# Substitutions in a minibinder against adenosine 5'-phosphosulfate reductase

The target was adenosine 5'-phosphosulfate reductase from Cytophagales, possibly a single domain of it.

Target sequence: MIVEETDSLTLRFAGLTPQERLEALFRLVPQEQVLFTSSFGSTSAVLLHLLSRVRPGMPVHFVDTGFHFPETLAYKELLAGRLGLRLIDVGADARRHRFTRENETWRYNPDLCCYINKVYPVDRLKGDYKVWISGLLGFQNPQRQQKTLFEKKGDILKLHPILDMSQQEVLLYLKVWDLPLHPLLAQGYESIGCTHCTARGQGRSGRWMDSTKTECGLHV

Starting binder sequence: QKKKKKKKKKRKKKDKERAEEYIEILLEILHEFLFDEPDPSPSEIFKFGRNFKKFFIKFLARRFDDDELREFKKELKEFLKKKEKK

Predicted complex (target, then binder):
């Protein structure tokens, strides 16, 4: 059981590398009490690779919105095979997903679309876990820049082990470990989410271009 | 002639059943927003309320004529009464 305050954990972990942060976490918490989620986006390979080294065979919960690019689905299978990942799908039930598809919810209420297909399905899992690991990177937008390594959200403790990696460090990591890149990067997509809410652009400028939305709500 | 009319009537019945399913989903989400933790902030309540109302009205405008809307309002009252007892 983790009884240490988030500020104290953040200070203690701040000097560690991302790999050391994962190793230190698993000394505090059994892996069965740790939730790991991924959408297999443009930078996801970094944390996926780190996790595969620290805890081979740990379940990776793939957040399947039902609106992923085919290229993302293919990339997911490629990485899973290369890294030996054990995947578990997480998503909305068919009834709710069909609602978002038939009513074009991404267009008329993107917050509701993300809630149905992403936020709520993950929230249903959280009750089984003490810690949730995310691949958030602070450089990607102002909301993420404000986060600390550890956050308490209700009863679950969140760890962002690669939060302070720079874009240059991410690119170097992918090159050093010869990790396959998301195929849409070569086509000018730097932030990759759902087909309806992703366009070409630098950083996250291509996300939700027709709204004021800057985050999906999963990590708020 | 007769096949075309029967097919059109069957499609309208399916659309109504689908509309009832969608209303149930929207009410489930409203319930989750109001009662699931963490409690929403005042700004989240305001944004949710405005966006939910706008989406719900647009949904009704695509699915119902005036007579169907009247029927829907009656069914909604009965649905909310049933949920209140639960």
């Amino acid at each position: 059981m983790i009884v240490e305050e988030t500020d104290s954990l953040t200070l203690r972990f701040a000097g560690l590398t991302p790999q050391e942060r994962l190793e230190a976490l698993f000394r505090l918490v059994p892996q069965e009490q740790v939730l790991f989620t991924s959408s297999f986006g443009s930078t996801s390979a970094v944390l996926l690779h780190l996790l595969s080294r620290v805890r081979p065979g740990m379940p990776v919960h793939f957040v399947d919105t039902g609106f992923h690019f085919p290229e993302t689905l293919a990339y997911k299978e490629l990485l899973a095979g290369r890294l030996g990942l054990r995947l578990i799908d997480v998503g909305a039930d068919a009834r709710r997903h069909r609602f978002t598809r038939e009513n074009e919810t991404w267009r008329y209420n993107p917050d509701l679309c993300c809630y149905i297909n992403k936020v709520y399905p993950v929230d249903r899992l959280k009750g089984d876990y003490k810690v949730w690991i995310s691949g958030l990177l602070g450089f990607q937008n102002p909301q993420r820049q404000q986060k600390t390594l550890f956050e308490k959200k209700g009863d679950i403790l969140k760890l962002h082990p690669i939060l302070d990696m720079s874009q240059q460090e991410v690119l170097l990591y992918l090159k050093v470990w010869d990790l396959p890149l998301h195929p849409l990067l070569a086509q000018g997509y730097e932030s990759i989410g759902c087909t309806h809410c992703t366009a070409r652009g630098q950083g996250r400028s291509g996300r939700w271009m027709d709204s004021t939305k800057t985050e999906c709500g999963l990590h708020v | 002639q007769k096949k075309k009319k029967k097919k059109k009537k069957k499609r309208k019945k399916k659309d109504k059943e689908r509309a009832e399913e969608y209303i149930e989903i929207l009410l489930e989400i409203l319930h989750e927003f109001l009662f699931d933790e963490p409690d929403p902030s005042p700004s989240e309540i305001f944004k949710f309320g405005r966006n939910f109302k706008k989406f719900f009205i647009k949904f009704l405008a695509r699915r119902f004529d005036d007579d169907e809307l009247r029927e829907f309002k009656k069914e909604l009252k009965e649905f909310l009464k049933k949920k209140e007892k639960k």

All structures here were computed rather than measured, so every effect on binding is a prediction too.

## Step 1: R18H, L26A, E28N and R62K

With these substitutions installed, the binder was predicted to be far inferior to the starting design. It could not be placed reliably on the target, leaving only the old contacts as clues.

On the binder's first helix, Arg18 had formed a salt bridge with target Glu102, Leu26 had rested against target Phe99, and Glu28 had paired with target Arg95 and Arg96. Arg62, on the second helix, had only grazed the target. Losing charge pairs and hydrophobic bulk together probably hurt, though no single substitution could be blamed. The starting design was kept.

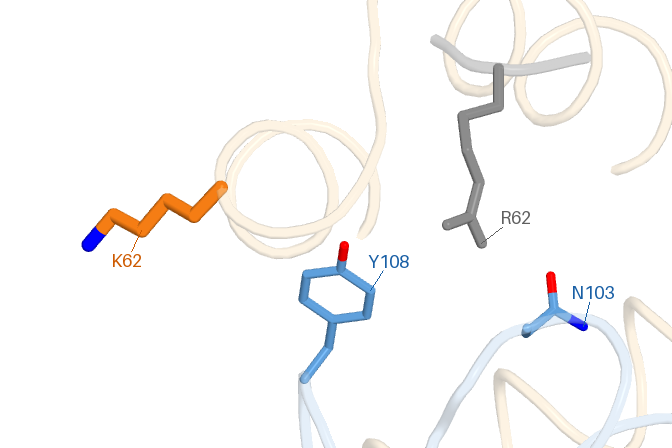
R62K near target Asn103 and Tyr108, overlaid on the earlier pose, with the old side chain gray, the new one orange and target residues blue. Dashes in these pictures mark polar contacts in a single prediction; the text counts only contacts that most of the models share.

## Step 2: E21H, Y22F, F52Y and K58I

When this set was applied, predicted binding weakened sharply, and no dependable complex emerged.

Binder Glu21 had formed a salt bridge with target Arg98. Binder Tyr22 had lain against target Phe99, Glu102 and Asn103 while hydrogen-bonding to Glu102. Histidine lacks the negative charge and phenylalanine the hydroxyl, so lost polar contacts were a plausible cause. The second-helix substitutions, beside target Tyr108 and Asn109, may also have contributed. None was carried forward.

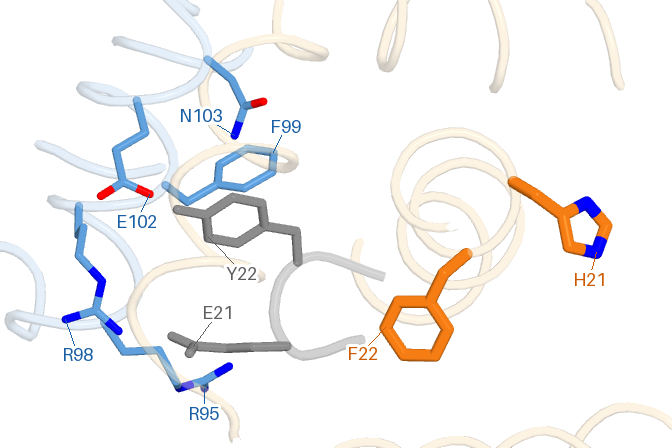
Y22F and E21H, overlaid on the earlier pose, with target Arg95, Arg98, Phe99, Glu102 and Asn103.

## Step 3: E21K, I25P, N51Q and R62K

This variant was predicted to bind much less tightly than the starting design, which stayed in place. Its position on the target was uncertain.

Lysine at binder position 21 put a positive charge where glutamate had paired with target Arg98. Proline, which tends to break helices, replaced the binder's Ile25, which had nestled against target Arg95, Arg96 and Phe99. Either seemed a likelier cause than the conservative substitutions at the binder's peripheral Asn51 and Arg62, although the step did not separate them.

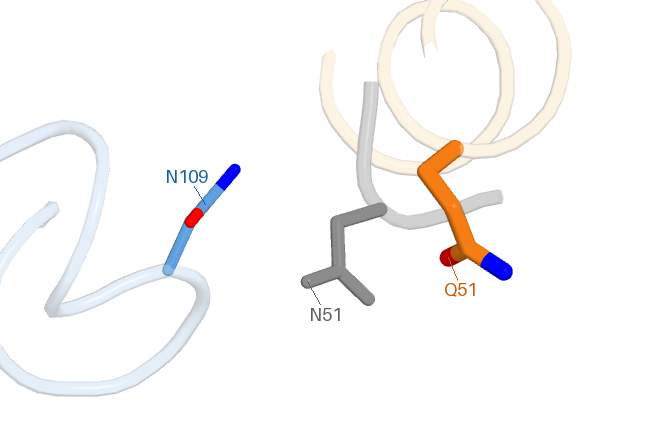
N51Q beside target Asn109, overlaid on the earlier pose.

## Step 4: E37M, D39S, P40W and F48M

Predicted binding with these substitutions improved, and the variant became the best design so far.

None of the replaced residues had touched the target consistently. In the binder's loop, Met37 now reached target Asp123, Trp40 lay against target Tyr115 and Val119, and Ser39 brushed target Lys153 and Gly154. Met48, on the second helix, met target Asp111, and the unchanged binder Phe33 gained contact with target Tyr115. The group probably helped by widening the interface with large nonpolar side chains.

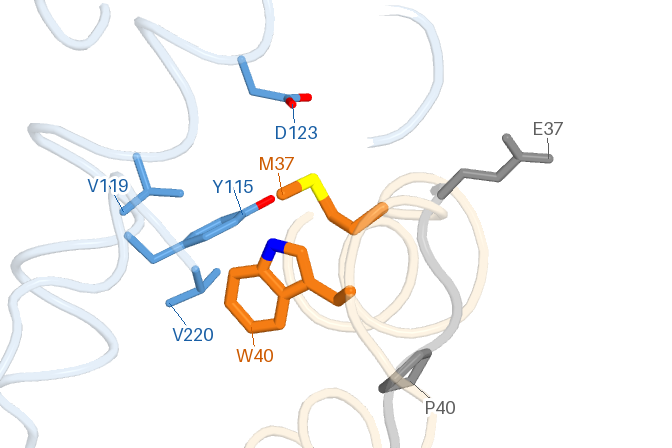
E37M and P40W with target Tyr115, Val119, Asp123 and Val220.

## Step 5: E44Y and F59M

Here E44Y and F59M kept predicted binding about steady, and neither was adopted.

On the binder's second helix, Glu44 had skimmed target Val220, whereas tyrosine settled against both that residue and Gly217. Binder Phe59 had hardly reached target Asn103, whereas methionine packed against it and Phe99. Binder Lys47 and Arg63 also picked up contacts. These additions brought no net benefit, for reasons the contacts did not reveal.

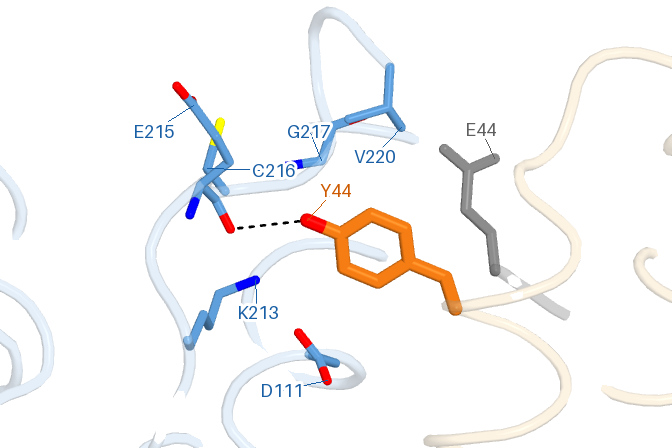
E44Y near target Gly217, Val220 and their neighbors, with the old binder overlaid on the new pose.

## Step 6: I29M and E32Q

The predicted effect of I29M and E32Q on binding was severely detrimental, and both were discarded. The variant had no trustworthy bound arrangement.

On the binder's first helix, Ile29 had fitted against target Leu112, Tyr115 and Ile116. Binder Glu32 had made a salt bridge to target Arg96, a hydrogen bond to Tyr115 and a packing contact with Tyr120. Glutamine can hydrogen-bond but carries no charge, and flexible methionine may have suited the hydrophobic patch less than branched isoleucine. Either change, or both, could have been responsible.

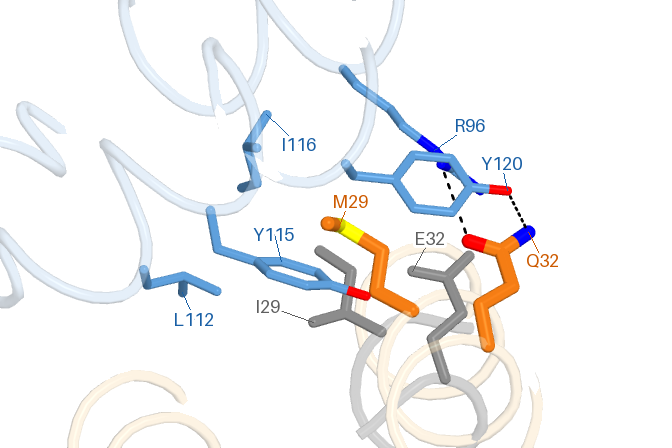
I29M and E32Q with target Arg96, Leu112, Tyr115, Ile116 and Tyr120.

## Step 7: R62F

With R62F installed, the binder was predicted to be roughly equivalent to the best design so far, so arginine stayed.

Binder Arg62 had only grazed target Tyr108, and phenylalanine found no lasting partner, although binder Ser39 drew closer to target Lys153. Tolerance of such different chemistry suggested that this second-helix position contributed little.

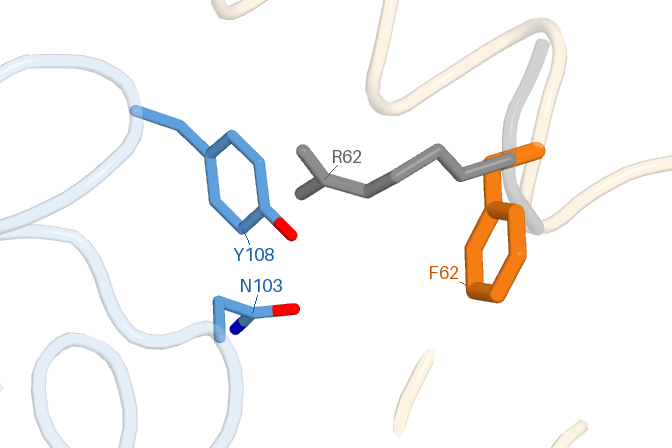
R62F with target Asn103 and Tyr108.

## Step 8: F33I and F52V

When F33I and F52V were applied, modeled binding strengthened, and both were carried forward.

On the binder's first helix, Ile33 kept the contact that phenylalanine had made with target Tyr115. On the second, Val52 lightly touched target Leu112 as well as the previous neighbor, Asn109. Binder Ser39 also settled against target Lys153. These modest differences did not clearly explain the gain; perhaps smaller side chains let the helices seat more comfortably.

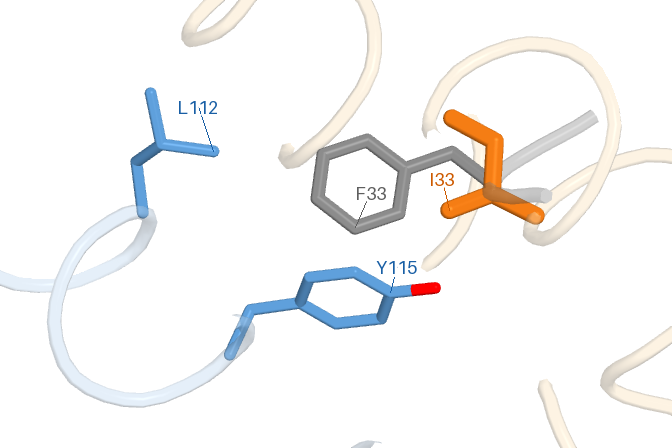
F33I with target Leu112 and Tyr115.

## Step 9: F59I

The complex with the F59I variant was predicted to be tighter than that of the best design so far, and the substitution was kept.

Binder Phe59 had merely skimmed target Asn103, but isoleucine packed against both Asn103 and Phe99. Nearby, binder Phe55 gained target Thr105 and Tyr108, while binder Ile25 and Leu26 lost contact with target Arg96 and Phe99, respectively. Methionine had reached the same partners as Ile59 in step 5 without a net gain, though alongside E44Y and in an earlier design. Isoleucine's compact, branched shape may therefore have mattered more than simply reaching the ring.

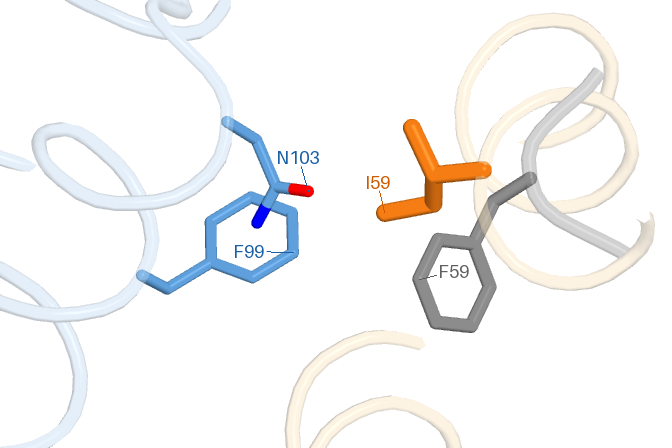
F59I with target Phe99 and Asn103.

## Step 10: K58Y

Computed binding with K58Y worsened, so lysine was retained.

In this design, neither residue at position 58 of the binder's second helix touched the target consistently. Binder Ile25 and Ile29 even gained packing against target Arg96 and Leu112, respectively. The contacts did not account for the decline.

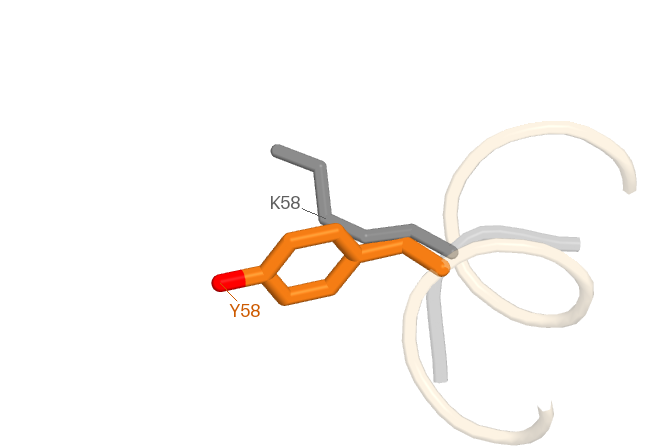
K58Y, with no target residue close enough to be drawn.

## Step 11: R50H and K58Y

Here R50H and K58Y lowered predicted binding, and the pair was dropped.

Position 50, on the binder's second helix, had no stable target partner before or after. Binder Tyr58 did lean on target Tyr108 this time, while, among other shifts, binder Tyr22 lost its hydrogen bond to target Asn103. Both variants carrying K58Y had fared worse, with or without the aromatic contact, which suggested that replacing this lysine had a cost of its own.

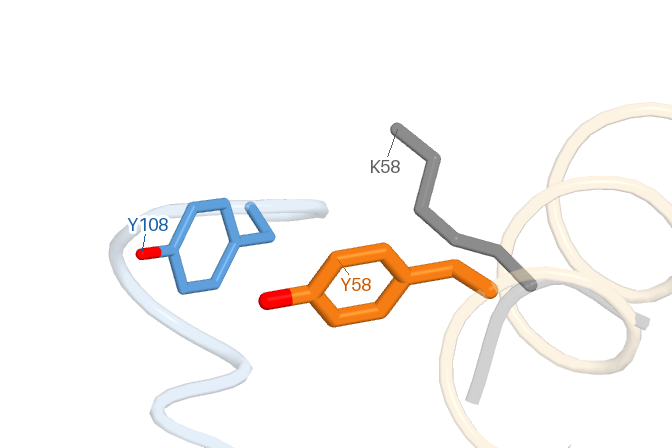
K58Y with target Tyr108.

## Step 12: I25L

The effect of I25L on predicted binding was essentially neutral, and isoleucine stayed.

On the binder's first helix, Ile25 had touched target Arg95 and Phe99, whereas leucine touched Arg96 and Phe99. Both covered the aromatic ring, so a helix-compatible aliphatic side chain seemed to matter more than which arginine it met.

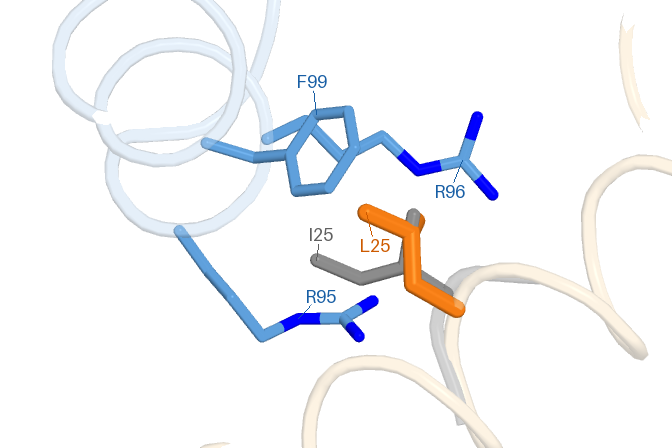
I25L with target Arg95, Arg96 and Phe99.

## Step 13: K4E

With K4E installed, the design was expected to bind about as well as before, and the substitution was not kept.

Position 4 lay near the start of the binder's first helix, where neither side chain engaged the target. That distance probably explained why even a charge reversal was tolerated.

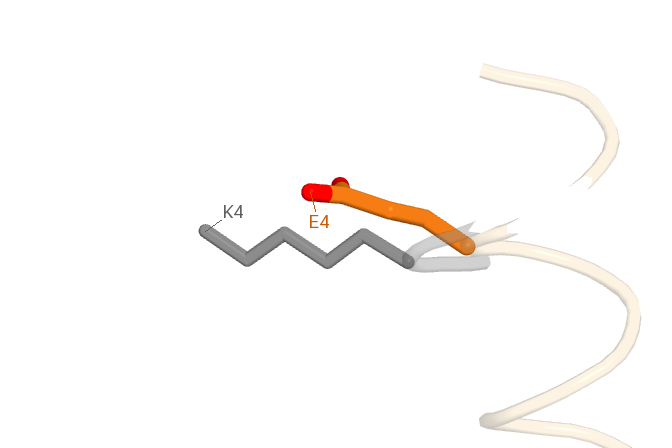
K4E, with no target residue near enough to be shown.

## Step 14: E28R and F56Y

When E28R and F56Y were applied, predicted binding weakened greatly, and both were rejected. No reliable placement was found.

Binder Glu28 had paired with target Arg95 and Arg96, so arginine there probably turned attraction into repulsion. Step 1 had also removed this glutamate, with a similarly large loss. However, Phe56 on the binder's second helix had rested on target Phe99, and adding a hydroxyl to that nonpolar contact could also have been costly.

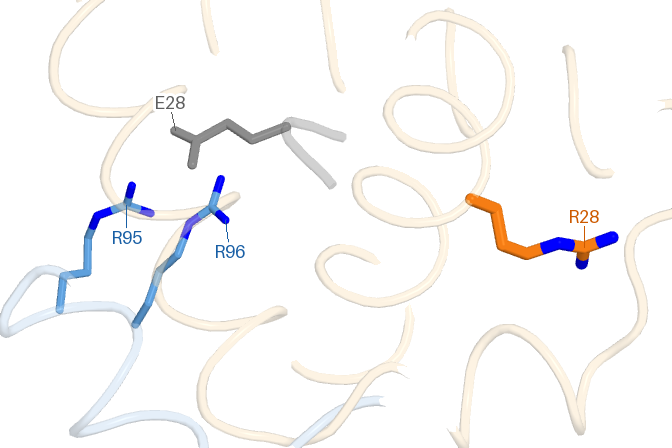
E28R with target Arg95 and Arg96, overlaid on the earlier pose.

## Step 15: D36E and F55A

The D36E and F55A variant was predicted to bind about as tightly as the best design so far, and did not replace it.

On the binder's second helix, Phe55 had spanned target Phe99, Thr105, Tyr108, Asn109 and Leu112; alanine only brushed the last two. In the binder's loop, Asp36 had grazed target Asp123, whereas glutamate hydrogen-bonded to target Tyr120. That bond and repacking elsewhere may have offset the missing ring, or Phe55 may have mattered less than its broad footprint implied.

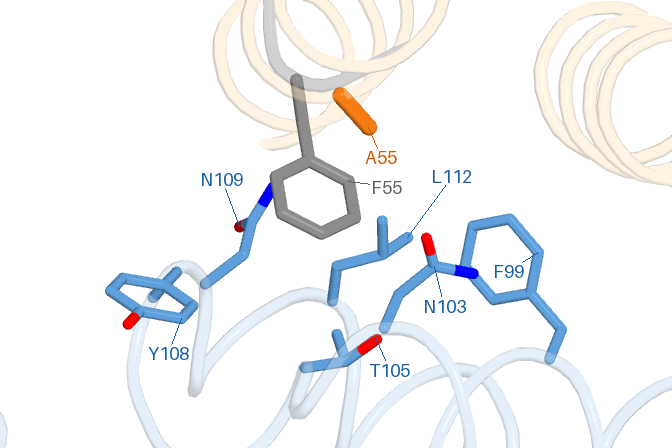
F55A with target Phe99, Asn103, Thr105, Tyr108, Asn109 and Leu112.

## The design with F33I, E37M, D39S, P40W, F48M, F52V and F59I

The best design overall combined steps 4, 8 and 9. It was predicted to bind far better than the starting design, and its interface was modeled with confidence.

Final binder sequence: QKKKKKKKKKRKKKDKERAEEYIEILLEILHEILFDMPSWSPSEIFKMGRNVKKFFIKILARRFDDDELREFKKELKEFLKKKEKK

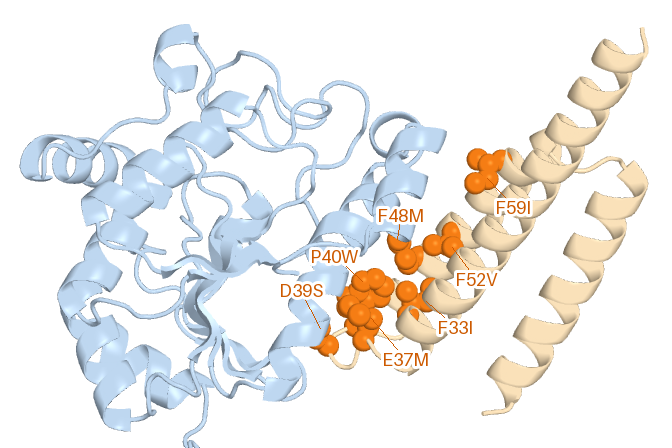
The whole final complex, with the target pale blue, the binder pale orange and side chains that differ from the start as orange spheres.

## What this target wants from a binder

The predictions favored a first helix with complementary charges: glutamates at binder positions 21, 28 and 32 facing target Arg95, Arg96 and Arg98, and binder Arg18 facing target Glu102. They also favored keeping binder Tyr22, hydrogen-bonded to target Glu102 and Asn103. Every variant that altered any of these fared far worse, although each carried several substitutions.

Nonpolar side chains were favored over two target patches. Around target Phe99, these were binder Ile25 or Leu25, Phe56 and Ile59, the last being the only substitution to improve predicted binding on its own. Around target Tyr115, they were binder Ile29, Ile33, Met37, Trp40 and Met48.

The predictions argued against neutralizing or reversing the interface glutamates, putting proline in the first helix, or replacing binder Lys58 with tyrosine. Binder positions 4 and 62 tolerated the single substitutions tried but offered no gain. Extra bulk was no sure benefit either, since the favored design had smaller, branched residues in place of phenylalanine at positions 33, 52 and 59.